# Side-chain swaps in a minibinder against a GCN5-related N-acetyltransferase

The target is a GCN5-related N-acetyltransferase from Methanohalobium.

Target sequence: MDSDIRIREATNVDLLSVRLLLSTCFLEMDDVAIDDFIVAETIDRTKIIGIAAEVNQNHPEIHTVAVHPNYRAKGIGSKLVRYILNRQPEQRERIYVHTVAPEFFNKLGFLRADEVYYRGYITMYYPLI

Starting binder sequence: SKKSPEEYAKIIIEIAKNAEDFEPALDEGARKILELAAENPDDPKAFKELSKLLKKYGDETLKSKEKKEIIESLIKFLDYYGWLVFGDKYQ

Here is the predicted structure of the unmutated complex.
């Protein structure tokens, strides 16, 4: 399996593919705009195999991280999250996530925030400063 | 009766040609792709033929950037959907 990937910002032409990947992962796009997504694609640029989104400009949050089931355990999810972390403006103090998978984010350096969560989600944050 | 990939390509190009809004045109085009998929459940060649014809007819027929992007989006969806369904067969 080719583990080399390219991460880039999504554009409108990715909309249906992003929706399909989310459905394959039993997720929905909700109200997140396609422009808020990044995609991980194979080097030959034929397959979108991972996605992540960042929302809420004033209270930044990683909304969705999804990796195609056949490509999991290859560090793709981590690369997507790190891409988002690395593009944050210098003055940004922290970025949040609400997750059912706190162990994944904890390994990336996210810390558990106060117990404010919805539908079983755990709130975590990454200290950028 | 069952439509050929060429008949589907012409329908999808007309959807893009007549589009006023991006997402409704994508939704309508995707439904036609799924119709072809339902009619050809074990035939990756039908998907590949449709993909080639959409590229060809889109390049020949559509002038505006926006309408070309509709067809490009549908080609990406079709190719991705074909890969999800057929795996290595779709190469």
């Amino acid at each position: 399996m080719d583990s080399d990937i390219r991460i880039r910002e999504a554009t409108n032409v990715d909309l249906l593919s992003v929706r399909l990947l989310l459905s394959t992962c039993f997720l929905e796009m909700d109200d997140v705009a396609i422009d808020d997504f990044i995609v991980a694609e194979t080097i030959d640029r034929t397959k979108i195999i991972g996605i992540a989104a960042e929302v809420n400009q004033n209270h930044p949050e990683i909304h969705t991280v999804a990796v195609h089931p056949n490509y999991r355990a290859k560090g793709i999810g981590s690369k997507l999250v790190r891409y988002i972390l690395n593009r944050q403006p210098e003055q940004r103090e922290r970025i949040y996530v609400h997750t059912v998978a706190p162990e994944f984010f904890n390994k990336l350096g996210f810390l558990r925030a106060d117990e404010v969560y919805y539908r079983g989600y755990i709130t975590m944050y990454y200290p950028l400063i | 009766s069952k439509k050929s990939p060429e008949e589907y390509a012409k329908i999808i190009i007309e959807i893009a040609k007549n589009a006023e809004d991006f997402e409704p045109a994508l939704d309508e085009g995707a439904r036609k792709i799924l119709e072809l998929a339902a009619e050809n459940p074990d035939d990756p060649k039908a998907f590949k033929e449709l993909s080639k014809l959409l590229k060809k007819y889109g390049d020949e027929t559509l002038k505006s950037k926006e309408k070309k992007e509709i067809i490009e989006s549908l080609i990406k969806f079709l190719d991705y959907y074909g890969w999800l369904v057929f795996g290595d067969k779709y190469q």

All structures and binding outcomes below are computed, and none has been measured.

1. The mutant carrying Ser73Gln and Leu74Lys is classed as affinity-reducing by prediction. In the starting binder, Ser73 rests against target Val13 and Leu74 only grazes target Leu16. The mutant cannot be placed reliably, so its contacts are unknown. A longer polar side chain or a new charge could each be unwelcome beside these nonpolar residues.

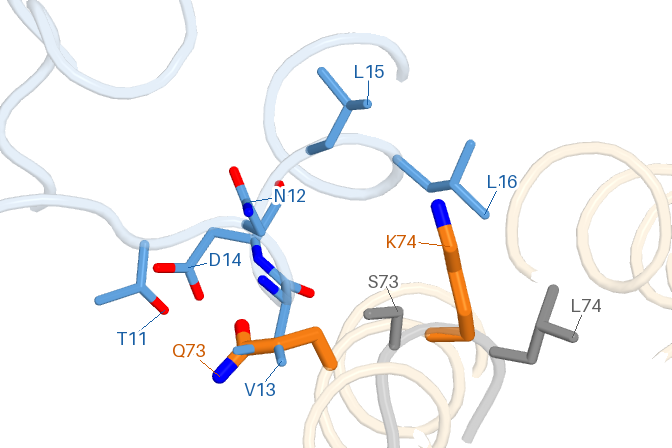
Ser73Gln and Leu74Lys, overlaid on the earlier pose near target Val13 and Leu16, with old side chains gray, new ones orange and target residues blue. The close-ups each come from a single predicted structure, whose polar contacts are dashed; the text goes by what most predictions agree on, which may be fewer bonds.

2. The Glu23Met and Tyr81Val variant is predicted to engage the target less strongly than the running best. Binder Glu23 touches target Leu15 and forms a salt bridge with Arg19, while binder Tyr81 covers target Leu20. Methionine cannot pair with a charge and valine has a shorter reach, so either may explain the loss, though the new pose is uncertain.

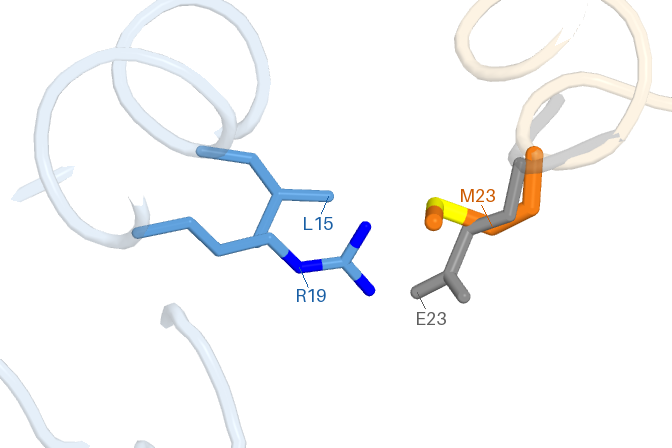
Glu23Met with target Leu15 and Arg19.

3. When introduced into this binder, Tyr80Phe impairs predicted binding. Tyr80 lies against target Ser17, Leu20 and Ile48 and hydrogen-bonds to the Ile48 backbone. Phenylalanine keeps the ring but lacks the hydroxyl, and no dependable pose emerges. That hydrogen bond therefore probably helps to anchor the binder.

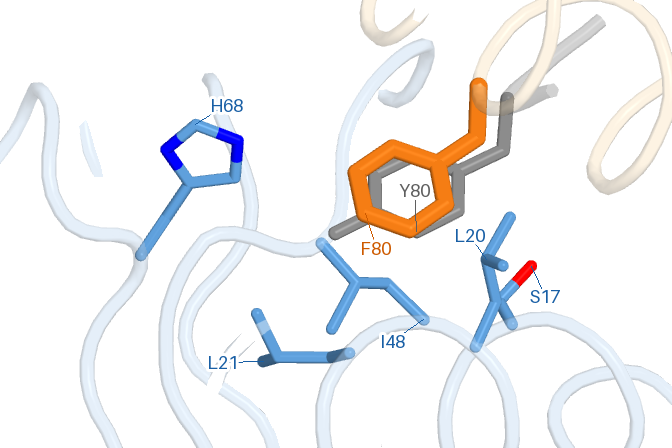
Tyr80Phe with target Ser17, Leu20, Leu21, Ile48 and His68.

4. With Glu69Met and Phe77Leu, the modelled complex forms less readily. Binder Glu69 contacts target Val13, and binder Phe77 spans target Leu16 and Leu20. Leucine may cover that pair less fully than a ring does, but the mutant's placement is unresolved and the swaps cannot be judged separately.

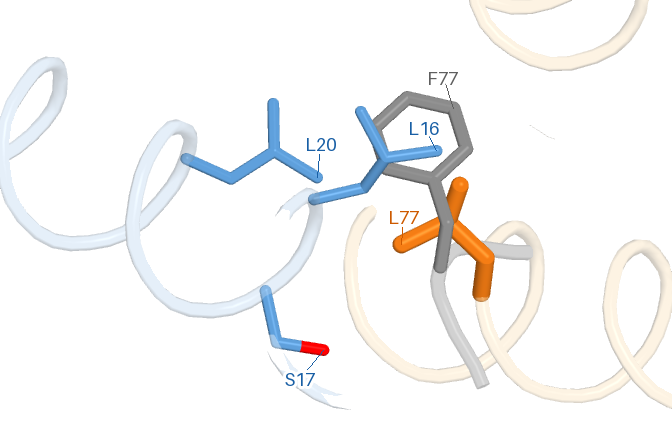
Phe77Leu with target Leu16, Ser17 and Leu20.

5. The Phe22Met mutant is predicted to be affinity-reducing. Binder Phe22, in the second helix, leans on target Asn12, whereas the methionine version has no well-defined docking. A rigid, flat ring may support this contact, or the binder's own fold, better than a flexible chain.

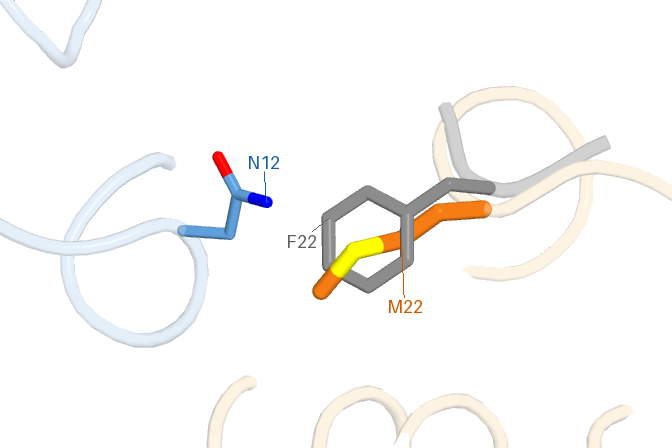
Phe22Met beside target Asn12.

6. The Phe77Pro and Leu84Ile variant engages the target less strongly than the running best in the model. Both original residues touch target Leu20, and Phe77 also meets target Leu16. The mutant's position is uncertain. Proline removes the ring and tends to distort helices, making it the likelier cause, although isoleucine may contribute.

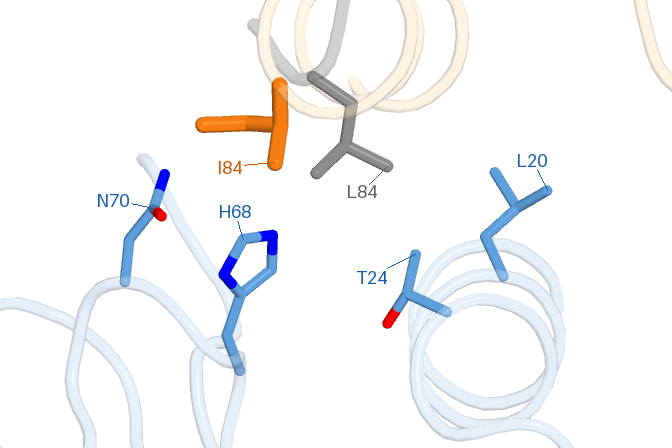
Leu84Ile with target Leu20, Thr24, His68 and Asn70.

7. Introducing Ser73Ala improves predicted binding. Alanine retains the contact that serine makes with target Val13, so the gain involves no new partner. A methyl group plausibly suits the nonpolar valine better than a hydroxyl does, and alanine also favors the binder's fourth helix, in which it sits. This mutant becomes the running best.

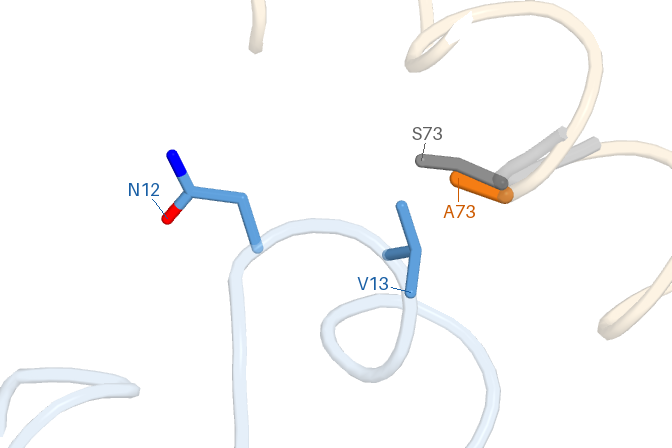
Ser73Ala with target Asn12 and Val13.

8. Upon swapping in Asp27Gly and Lys76Trp, the complex is predicted to form far less readily. Binder Asp27 makes a salt bridge with target Arg19, and binder Lys76 touches target Val13 while lying near the like charge of Arg8. The mutant has no trustworthy pose. Any relief of repulsion seems outweighed by the missing salt bridge, a glycine-loosened helix or the bulk of tryptophan.

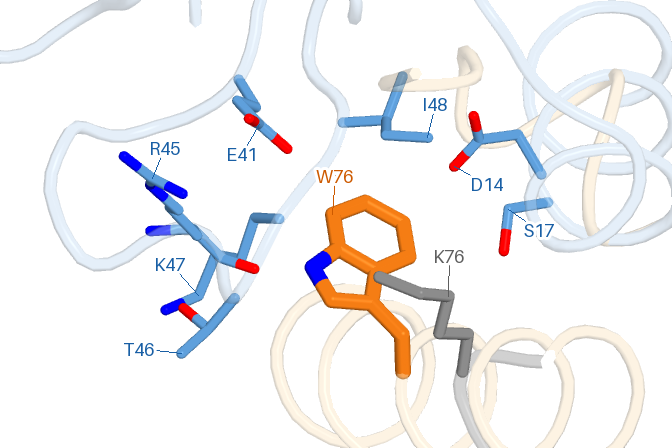
Lys76Trp, overlaid on the earlier pose, with target Asp14, Ser17, Arg45, Lys47 and Ile48.

9. The mutant with Glu69Asn and Phe77Tyr is classed as affinity-enhancing by prediction. Binder Asn69 still meets target Val13, and binder Tyr77 still covers target Leu16 and Leu20. These unchanged contacts do not explain the gain, and neither swap can be credited alone. Both join Ala73 in the running best.

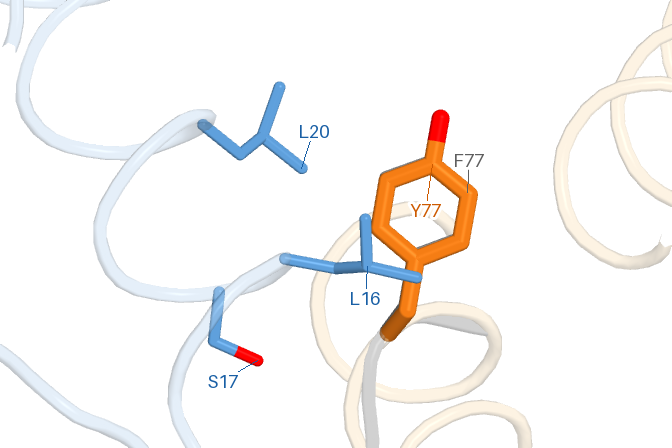
Phe77Tyr with target Leu16, Ser17 and Leu20.

10. The Lys76Arg and Tyr80Trp variant is expected to engage the target far less strongly than the running best. Before the swaps, binder Lys76 sits by target Val13 and Arg8, and binder Tyr80 touches target Ser17, Leu20, Leu21 and Ile48. Afterwards the binder cannot be located with confidence. Arginine preserves the unfavorable charge, while tryptophan is larger and lacks the hydroxyl for the Ile48 backbone, so either could be responsible.

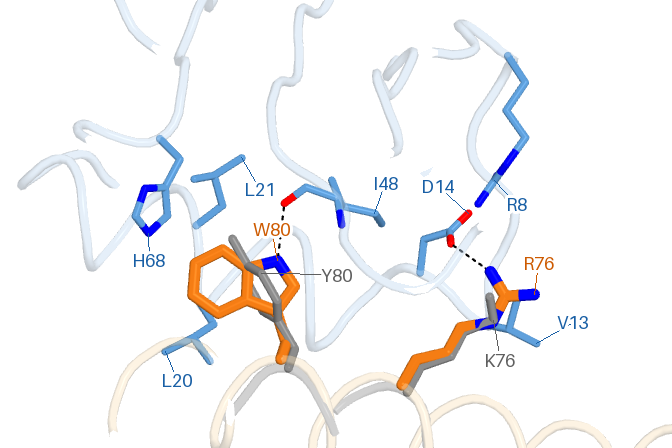
Lys76Arg and Tyr80Trp with target Arg8, Val13, Leu20, Ile48 and His68.

11. Together, Tyr77Arg and Leu84Val severely impair predicted binding. Binder Tyr77 covers target Leu16 and Leu20, and binder Leu84 also touches Leu20. With no reliable new pose, the cause can only be inferred: arginine would bring a charge to a hydrophobic patch, and valine is shorter and less suited to a helix.

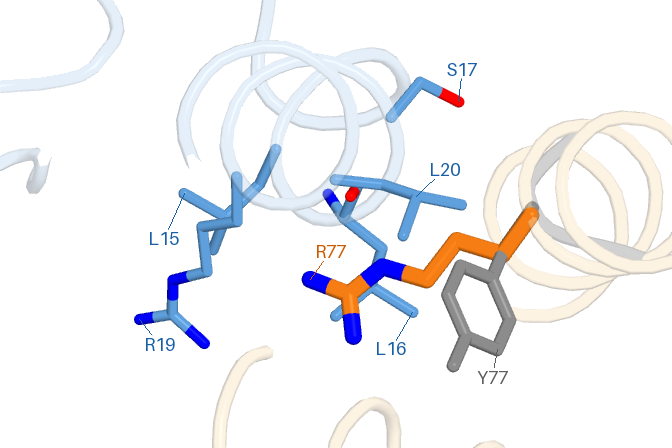
Tyr77Arg, overlaid on the earlier pose, with target Leu16, Arg19 and Leu20.

12. Upon Trp83Tyr, the modelled complex forms less readily. Binder Trp83 lies against target Lys47, His68 and Tyr71, but tyrosine keeps only the Lys47 contact. The broad double ring appears necessary to span these residues.

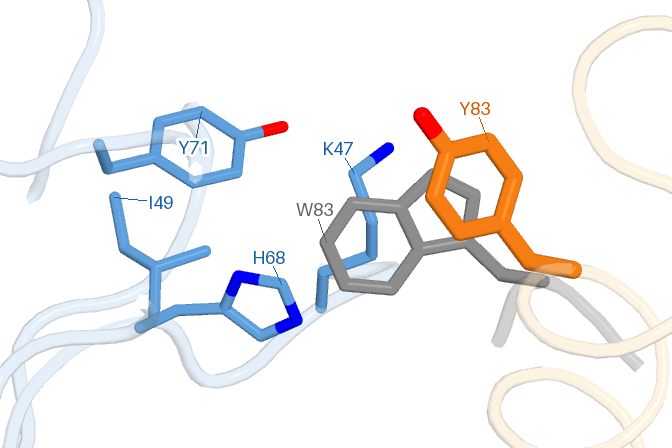
Trp83Tyr with target Lys47, Ile49, His68 and Tyr71.

13. The Ala73Asn mutant is predicted to be strongly affinity-reducing. Alanine fits against target Val13, whereas asparagine leaves the docking unresolved. Its larger, polar side chain probably crowds a close, nonpolar contact.

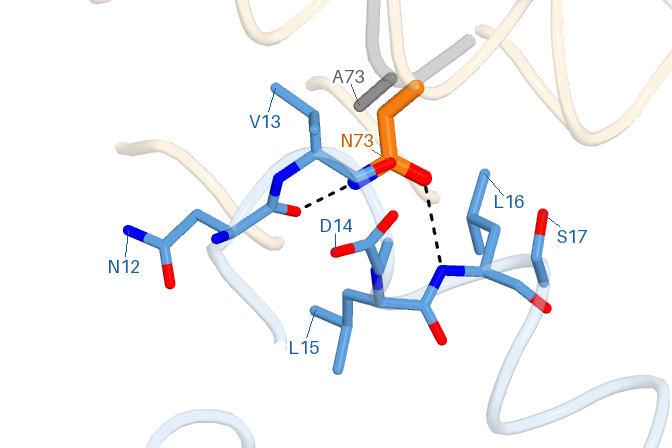
Ala73Asn with target Asn12, Val13 and Leu16.

14. The Leu26Val variant is computed to engage the target about as strongly as the running best. Binder Leu26 touches target Leu15 and Leu16, and the shorter valine reaches only Leu16. This position's contact with Leu15 thus seems dispensable. With no clear gain, Leu26 stays.

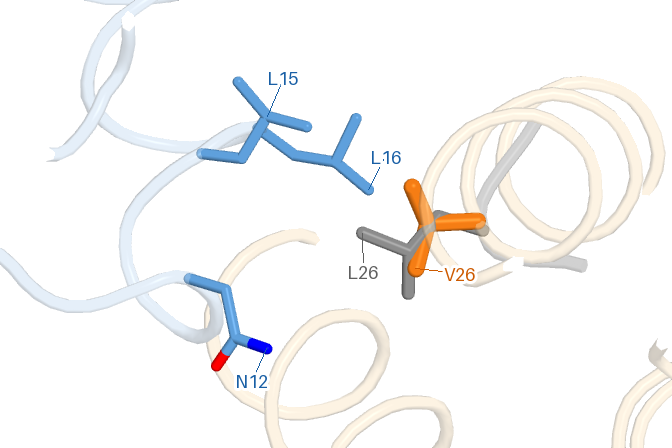
Leu26Val with target Asn12, Leu15 and Leu16.

15. When introduced into this binder, Leu84Gln greatly improves predicted binding. Leucine rests on target Leu20, while glutamine gives up that contact and hydrogen-bonds to target Thr24 and His68. Its amide can both donate and accept hydrogen bonds, apparently satisfying polar neighbors that leucine cannot use, and binder Tyr77, Tyr80 and Tyr81 still cover Leu20. Gln84 is carried into the running best.

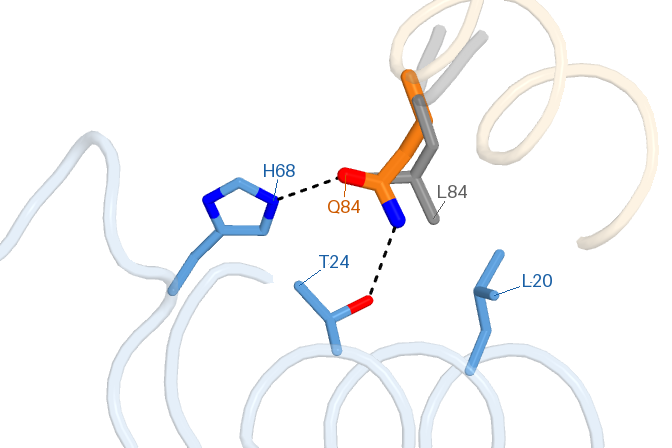
Leu84Gln with target Leu20, Thr24 and His68.

16. With Tyr80Met and Trp83His, the complex is predicted to form far less readily. Binder Met80 touches target Ser17, Leu20, Leu21 and Ile48, but loses tyrosine's contact with His68 and its hydrogen bond to the Ile48 backbone. Binder His83 keeps target Lys47 but not His68 or Tyr71. The unchanged binder Gln84 also loses its bond to target His68, suggesting that these neighboring interactions depend on one another.

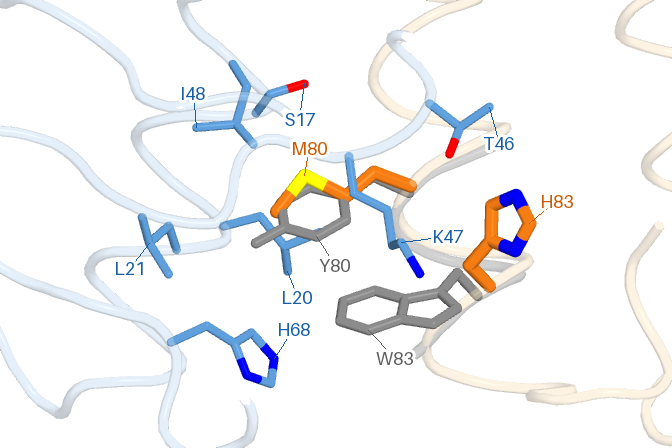
Tyr80Met and Trp83His with target Ser17, Leu20, Lys47, Ile48 and His68.

17. The Ala73Val mutant is classed as strongly affinity-reducing by prediction. Alanine's contact with target Val13 gives way to an uncertain pose. Since nonpolar valine and polar asparagine both fare badly here, size probably matters more than hydrophobicity, and valine's branching may also strain the helix.

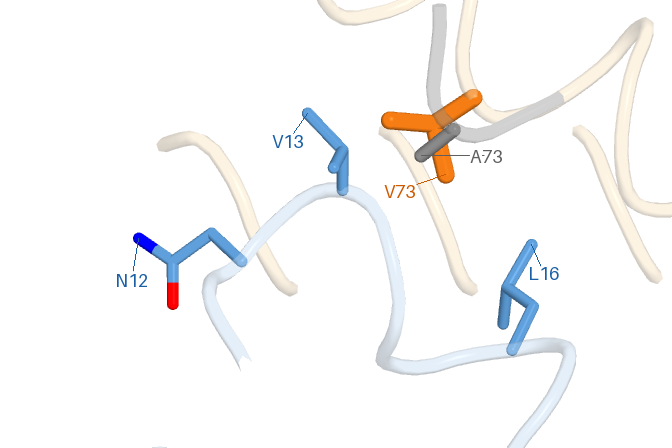
Ala73Val with target Asn12, Val13 and Leu16.

The best design overall is mutant 15, which carries Glu69Asn, Ser73Ala, Phe77Tyr and Leu84Gln. It is predicted to bind far better than the starting design, with a confidently modelled interface.

Final binder sequence: SKKSPEEYAKIIIEIAKNAEDFEPALDEGARKILELAAENPDDPKAFKELSKLLKKYGDETLKSKEKKNIIEALIKYLDYYGWQVFGDKYQ

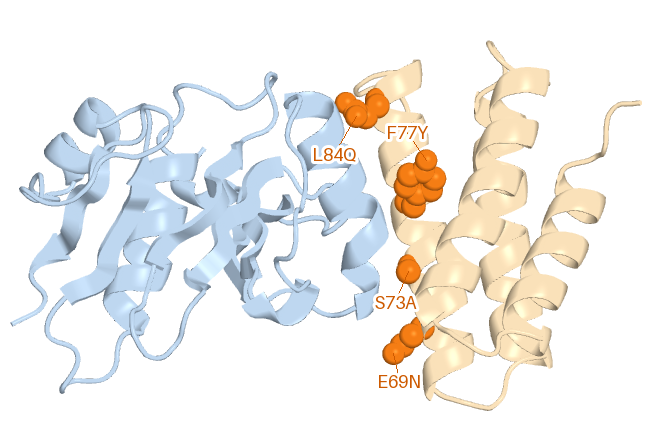
The final complex, with the target pale blue, the binder pale orange and side chains that differ from the start shown as orange spheres.

For this target, the predictions favor an interface carried mainly by the binder's fourth helix. Position 73 is best served by alanine, small enough to sit against target Val13. Position 80 favors tyrosine, whose hydroxyl can reach the target's Ile48 backbone, and position 83 favors tryptophan, spanning target Lys47, His68 and Tyr71. At position 84, glutamine bonding to target Thr24 and His68 gives the largest predicted gain. Aromatic rings at 77 and 81 cover target Leu20, with 77 also reaching Leu16, although these positions and Asn69 are tested only in paired swaps.

On the second helix, the predictions favor phenylalanine at 22 beside target Asn12 and accept leucine or valine at 26. They are also consistent with keeping acidic residues at 23 and 27 opposite target Arg19, again on paired evidence. They disfavor larger side chains at 73, loss of the hydroxyl at 80 and smaller rings at 83, and, less certainly, proline or a positive charge at 77.